Side-chain changes in a minibinder against a PAS domain protein

The target is a PAS domain S-box-containing protein from Thermodesulfobacteriota, and the sequence used may be a single domain of it. Its site combines a largely hydrophobic helical surface with neighbouring strands and loops.

Target sequence: MSESMKSEYLSLADIFSYDQNFQDIMLNMLESALEASFQGVMITEAEPGFPIIYVNPAVCQMTGYERTELLGQSPAMLQGEKTDPAVLADLREKIERGEIFHGKAYNYRKDGSTFMMEWKIVPIRGVGGEIANYLAIQREVPDIQGD

The 94-residue starting binder: GEEEKKELAKILKDLLIRLQNLSYSFAVAVNGSEDHPEVLEHERKSEELRKQFEKVAEKYLNGEITEKEFVEAVQKLAMKQLQLVLEIMKQKSN

Backbone model:
Amino acid sequence: MSESMKSEYLSLADIFSYDQNFQDIMLNMLESALEASFQGVMITEAEPGFPIIYVNPAVCQMTGYERTELLGQSPAMLQGEKTDPAVLADLREKIERGEIFHGKAYNYRKDGSTFMMEWKIVPIRGVGGEIANYLAIQREVPDIQGD
Amino acid sequence: GEEEKKELAKILKDLLIRLQNLSYSFAVAVNGSEDHPEVLEHERKSEELRKQFEKVAEKYLNGEITEKEFVEAVQKLAMKQLQLVLEIMKQKSN
Repeated sequence: MSESMKSEYLSLADIFSYDQNFQDIMLNMLESALEASFQGVMITEAEPGFPIIYVNPAVCQMTGYERTELLGQSPAMLQGEKTDPAVLADLREKIERGEIFHGKAYNYRKDGSTFMMEWKIVPIRGVGGEIANYLAIQREVPDIQGD
Repeated sequence: GEEEKKELAKILKDLLIRLQNLSYSFAVAVNGSEDHPEVLEHERKSEELRKQFEKVAEKYLNGEITEKEFVEAVQKLAMKQLQLVLEIMKQKSN
């Protein structure tokens, strides 16, 4: 059984558990929205390493990895030598401050080819304001190298 | 009793807030900034749903509606919040 979106699905399941039919409808609607997104949707835990708990089909298509190969891994698995270290430094700073990250850098597909990824990372906060997860919205953009 | 009613109302409120926080994060991620007009409108709609929750919760705590009626009303509010997420996820621009 997939553990993707575990924390968010469990929250929504709690809110809807009182009526089984209503719960099923709500969970299907949320999952359909995430699965149908044109952009990559990735959700991680907030713990160090930021383990992936959910990816939609767009992420799998973009990266060439299967969902099962991504779940539990760090998003850093997509980075490599061509990934701009200044962008990665900005990402780390934004995460540390609980702020929104928006950046563009080369990432790597499973076959080792590169692609220019533009992505945004937004904290998902719990009731008490603590960061519970990170949401990433990702897309492949034209590769305009200034070599 | 009264303690059990307060606990249910708190549980449902917290779950609605968690759904709203998720919805907010999608709105920001899709639109690009917390100050984007679409994000501000999303937050206005979310606040309206919270106000409706408080009214329905007050009725439940005062005994004006049953537990079943309360849960059904909250489910409708959660549905409306979820529809905002669906609209956000259908947007094509960031």

Nothing here has been assayed; every structure and every effect on binding is a computed prediction.

At the start, binder helix 1 lies along the target's strands and the loop carrying Val127, while helix 3 covers target Tyr18, Phe22, Met26, Met29 and Ala33. Each variant makes one change to the parent sequence, meaning the best binder so far, and only an improvement is carried forward.

The p.Arg18Gln variant is predicted to leave the binder less able to bind the target. Both side chains reach from helix 1 to target Val127, so that contact does not explain the loss. Arginine's length or positive charge may supply something glutamine cannot.

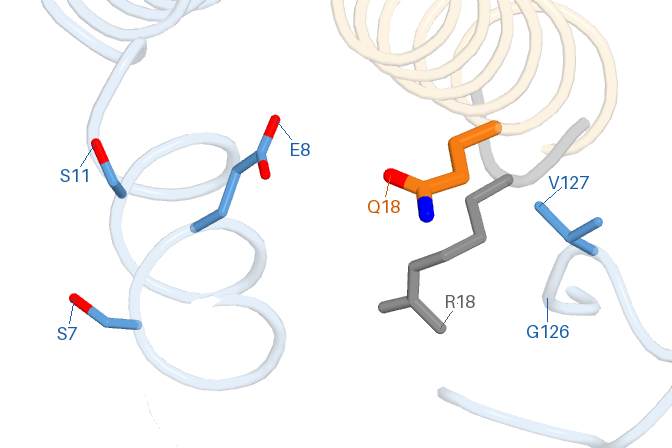
The p.Arg18Gln change, with the old side chain gray, the new one orange, and target residues including Glu8, Gly126 and Val127 blue. Here and below, any dashes link polar atoms that lie close in one sampled model; the text goes by what most predictions agree on, which may be fewer bonds.

With p.Ala78Leu in place, the binder matches the parent sequence in predicted binding. Alanine has no steady contact from this helix 3 position, whereas leucine reaches target Phe22 and Met26. Added hydrophobic contact does not always pay, and alanine stays.

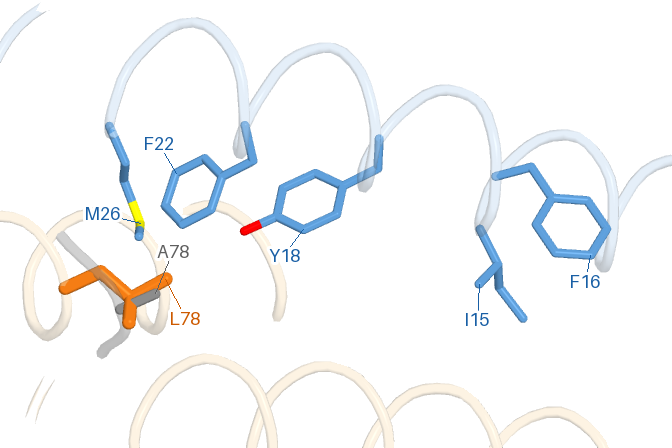
The p.Ala78Leu change, with target Phe16, Phe22 and Met26 among the residues drawn.

The p.Asn94Gln variant is expected to associate about as readily as the parent sequence. This is the binder's last residue, and neither amide makes lasting contact with the target.

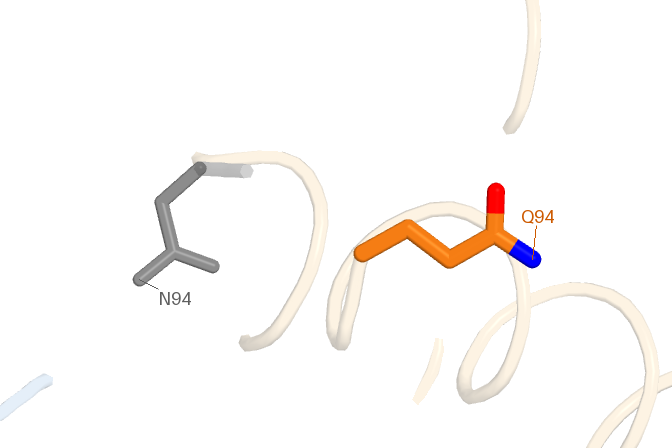
The p.Asn94Gln change, with the old binder laid onto the new pose and no target residue close enough to draw.

Placed in the parent sequence, p.Leu22Lys shifts predicted binding sharply for the worse. Leucine on helix 1 rests against target Ile124; with lysine, the binder cannot be placed reliably on the target. The likely cause is the cost of burying a charge against a hydrophobic strand residue.

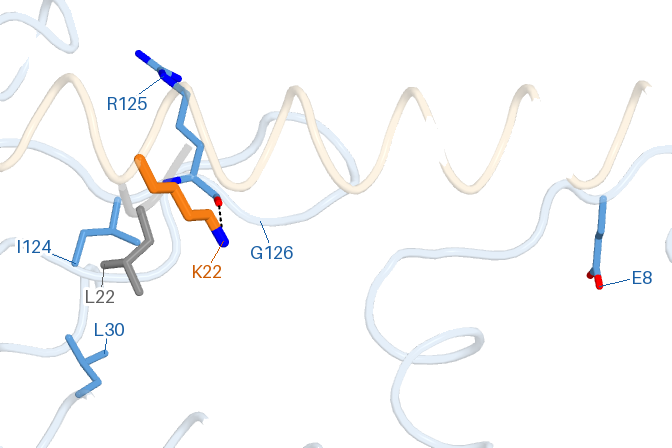
The p.Leu22Lys change near target Leu30, Ile124 and Arg125.

For p.Lys92Leu, modelled binding improves greatly. Lysine, near the end of helix 3, has no steady partner. Leucine nestles against target Gln39 and Ile137, and its backbone hydrogen bonds to that of target Phe38. Elsewhere, binder Met89 gains target Leu34, while binder Ser25 and Leu86 lose their contacts with target Val122 and Ala33, respectively. A nonpolar side chain probably lets this helix end settle close enough for the backbones to pair. This variant becomes the parent sequence.

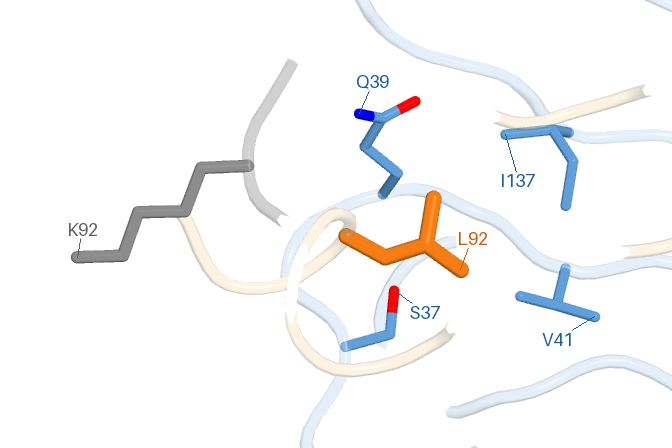
The p.Lys92Leu change near target Ser37, Gln39, Val41 and Ile137, with the old binder laid onto the new pose.

The p.Glu34Met variant is predicted to leave the binder about as able to bind as before. Glutamate in this binder loop leans on target Ile100, which methionine only grazes. Greater hydrophobicity seems to offer little when the side chain hardly reaches its partner.

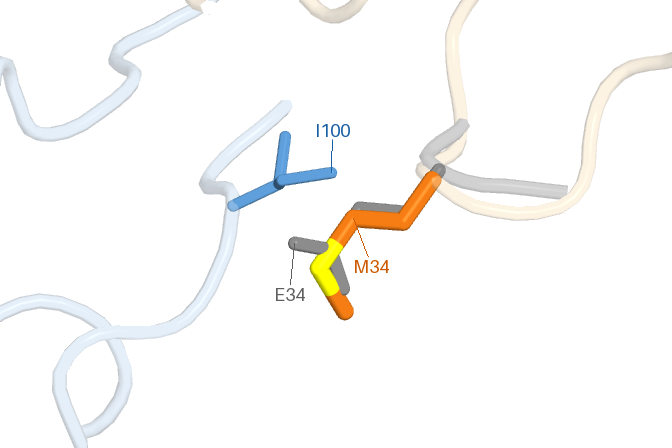
The p.Glu34Met change beside target Ile100.

With p.Met89Tyr in place, the binder falls far below the parent sequence in computed binding. Tyrosine touches target Ala33 and Leu34 as methionine does, but binder Leu92 loses its backbone hydrogen bond to target Phe38, even as binder Ser25 regains target Val122. The bulky, rigid ring may prop the end of helix 3 away from the target.

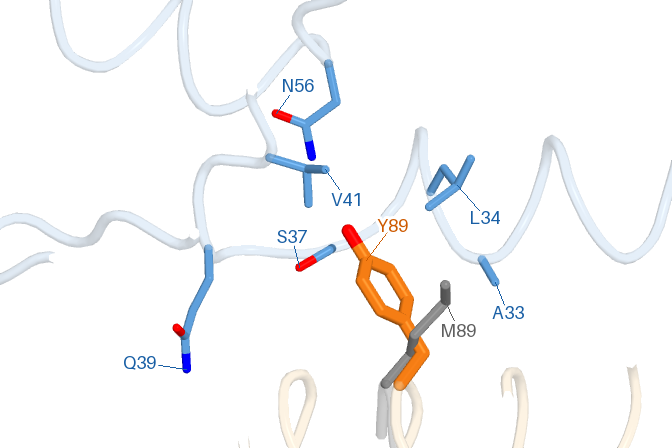
The p.Met89Tyr change near target Ala33, Leu34, Ser37 and Gln39.

The p.Met89Ile variant is expected to associate more readily than the parent sequence. Isoleucine keeps the contacts with target Ala33 and Leu34, and binder Leu86 now reaches target Leu30. Methionine, tyrosine and isoleucine all meet the same partners, so shape probably separates them, with a compact aliphatic group seating the helix best. Ile89 is carried forward.

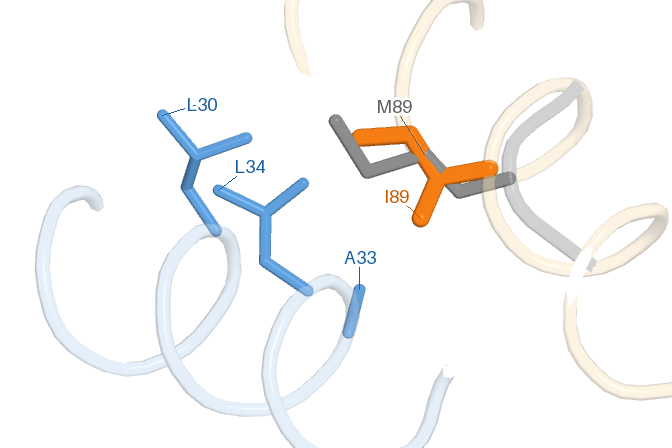
The p.Met89Ile change near target Leu30, Ala33 and Leu34.

Introducing p.Leu40Lys leaves predicted binding about where it was. Neither residue on helix 2 engages the target steadily. The substitution that is so costly at binder position 22 is tolerated here, presumably because the charge stays outside the interface.

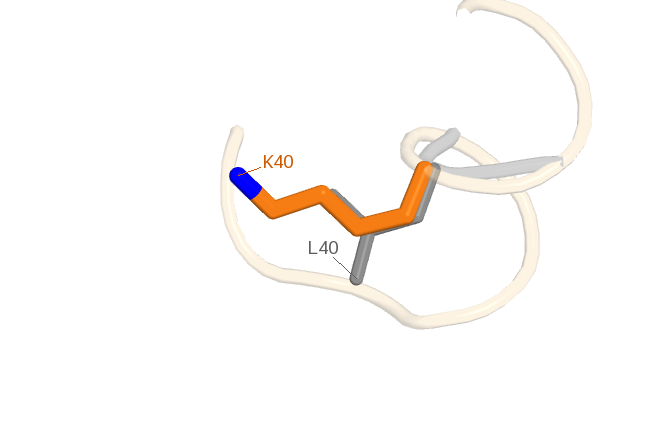
The p.Leu40Lys change, with no target residue near enough to draw.

For p.Gln75Phe, modelled binding worsens. Both residues lie against target Phe22 from helix 3, so the aromatic ring adds no new partner. The contacts do not explain the decline, although the position may suit a flexible, polar side chain.

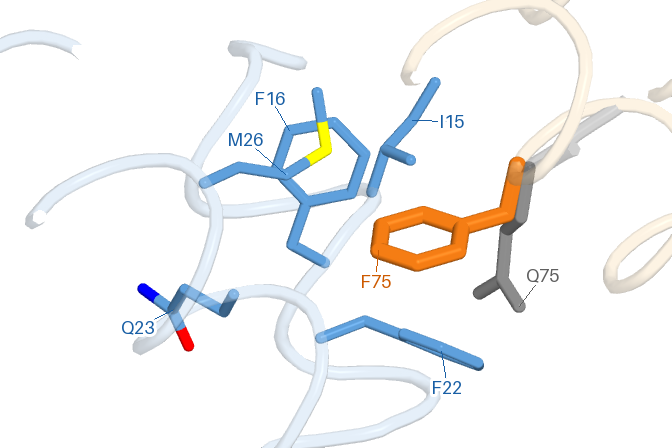
The p.Gln75Phe change near target Phe16, Phe22 and Met26.

The p.Gln83Met variant is predicted to bind about as well as the parent sequence. Glutamine on helix 3 has no stable contact, and methionine merely brushes target Met29, apparently too lightly to matter.

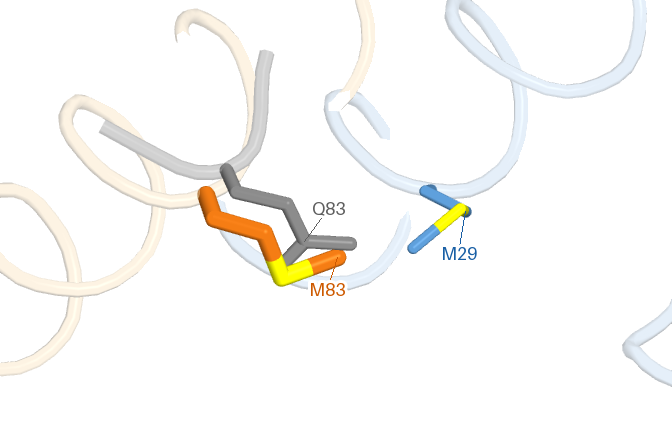
The p.Gln83Met change beside target Met29.

With p.Ile17Trp in place, the binder is computed to underperform the parent sequence. Isoleucine on helix 1 fits against target Val127, while the much larger tryptophan scarcely meets it. A branched aliphatic group probably complements this small loop residue better than a broad, flat ring does.

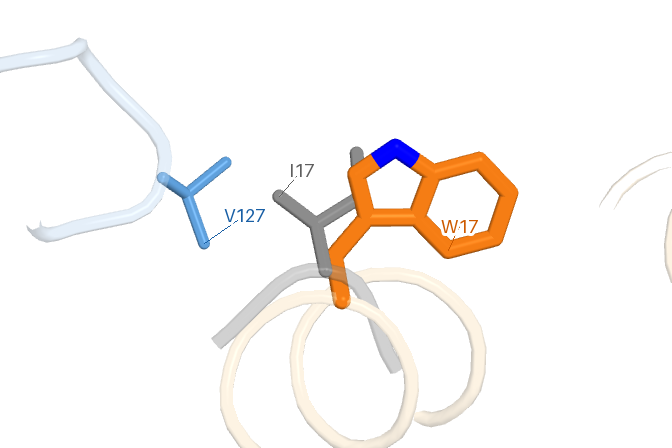
The p.Ile17Trp change beside target Val127.

The p.Arg18Val variant is expected to associate less readily than the parent sequence. The short valine gives up most of arginine's contact with target Val127. Since glutamine keeps that contact and also fares worse, arginine's full reach or its charged tip probably matters as well.

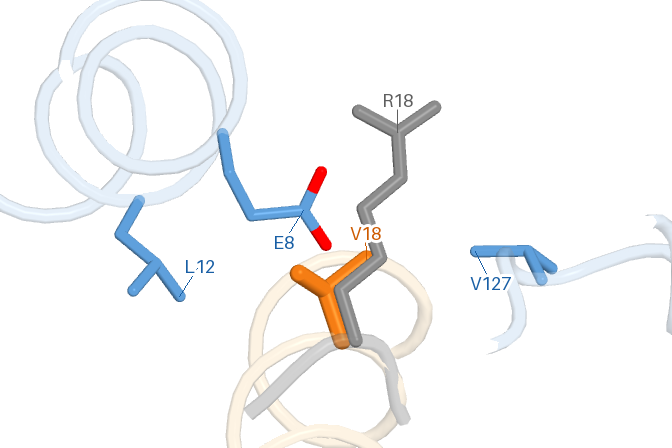
The p.Arg18Val change near target Glu8, Leu12 and Val127.

Placed in the parent sequence, p.Asn21Ser shifts predicted binding unfavorably. Asparagine on helix 1 hydrogen bonds to the backbone of target Arg125 and Gly126 and also rests against Arg125. Serine keeps only the bond to Arg125, suggesting that its short hydroxyl side chain cannot span the backbone as the amide does.

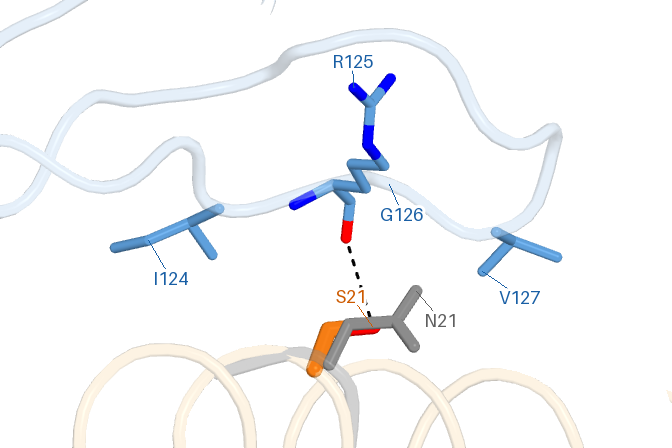
The p.Asn21Ser change beside target Ile124, Arg125, Gly126 and Val127.

For p.Leu15Ser, modelled binding improves. Leucine on helix 1 only skims target Phe16, whereas the smaller serine sits against it. Binder Ala78 also gains contact with Phe16, and binder Glu67 recovers the hydrogen bond to target Tyr18 seen in the starting design. Removing bulk plausibly lets the target's ring settle between helices 1 and 3. Ser15 is kept.

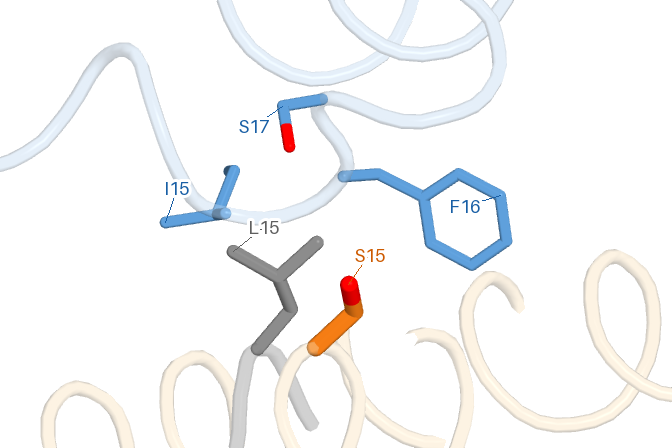
The p.Leu15Ser change near target Ile15, Phe16 and Ser17.

The best design combines p.Leu15Ser, p.Met89Ile and p.Lys92Leu. It is predicted to bind far better than the starting binder, and its interface is modelled with confidence.

Final sequence: GEEEKKELAKILKDSLIRLQNLSYSFAVAVNGSEDHPEVLEHERKSEELRKQFEKVAEKYLNGEITEKEFVEAVQKLAMKQLQLVLEIIKQLSN

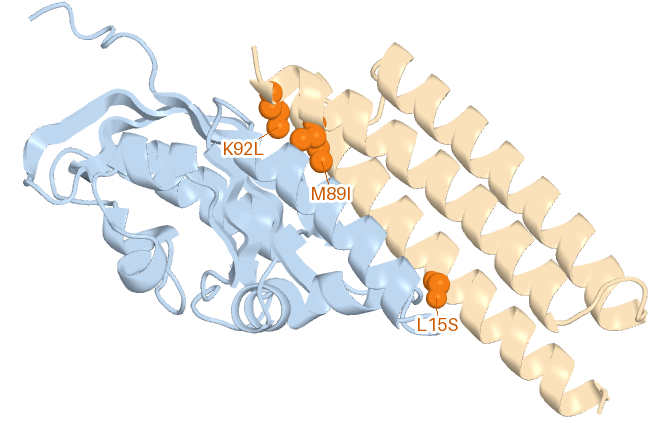
The whole final complex, with the target pale blue, the binder pale orange, and side chains that differ from the start as orange spheres.

On binder helix 1, the predictions favor aliphatic side chains at Ile17 and Leu22, facing target Val127 and Ile124, alongside polar groups that reach the target's backbone. Asn21 supplies an amide for target Arg125 and Gly126. In the final complex, binder Arg18 hydrogen bonds to the backbone of target Asp14, which may explain why both shorter replacements fall behind. A small residue at binder position 15 appears to leave room for target Phe16. Binder Ser25, Phe26 and Ala29 also engage the target's strands, though no variant tests them.

On helix 3, the predictions favor leucine at 92 against target Gln39 and Ile137, compact isoleucine at 89 against target Ala33 and Leu34, and glutamine at 75, which hydrogen bonds to target Asp19 in the final complex. Between them, binder Met79, Leu82 and Leu86 cover the hydrophobic patch formed by target Phe22, Met26 and Met29. The changes to avoid on the binder are lysine at 22 or 92, large aromatic rings at 17, 75 or 89, and shorter side chains at 18 or 21. Extra hydrophobicity at 34, 78 or 83 brings no predicted gain, which suggests that this target rewards a close fit more than added bulk.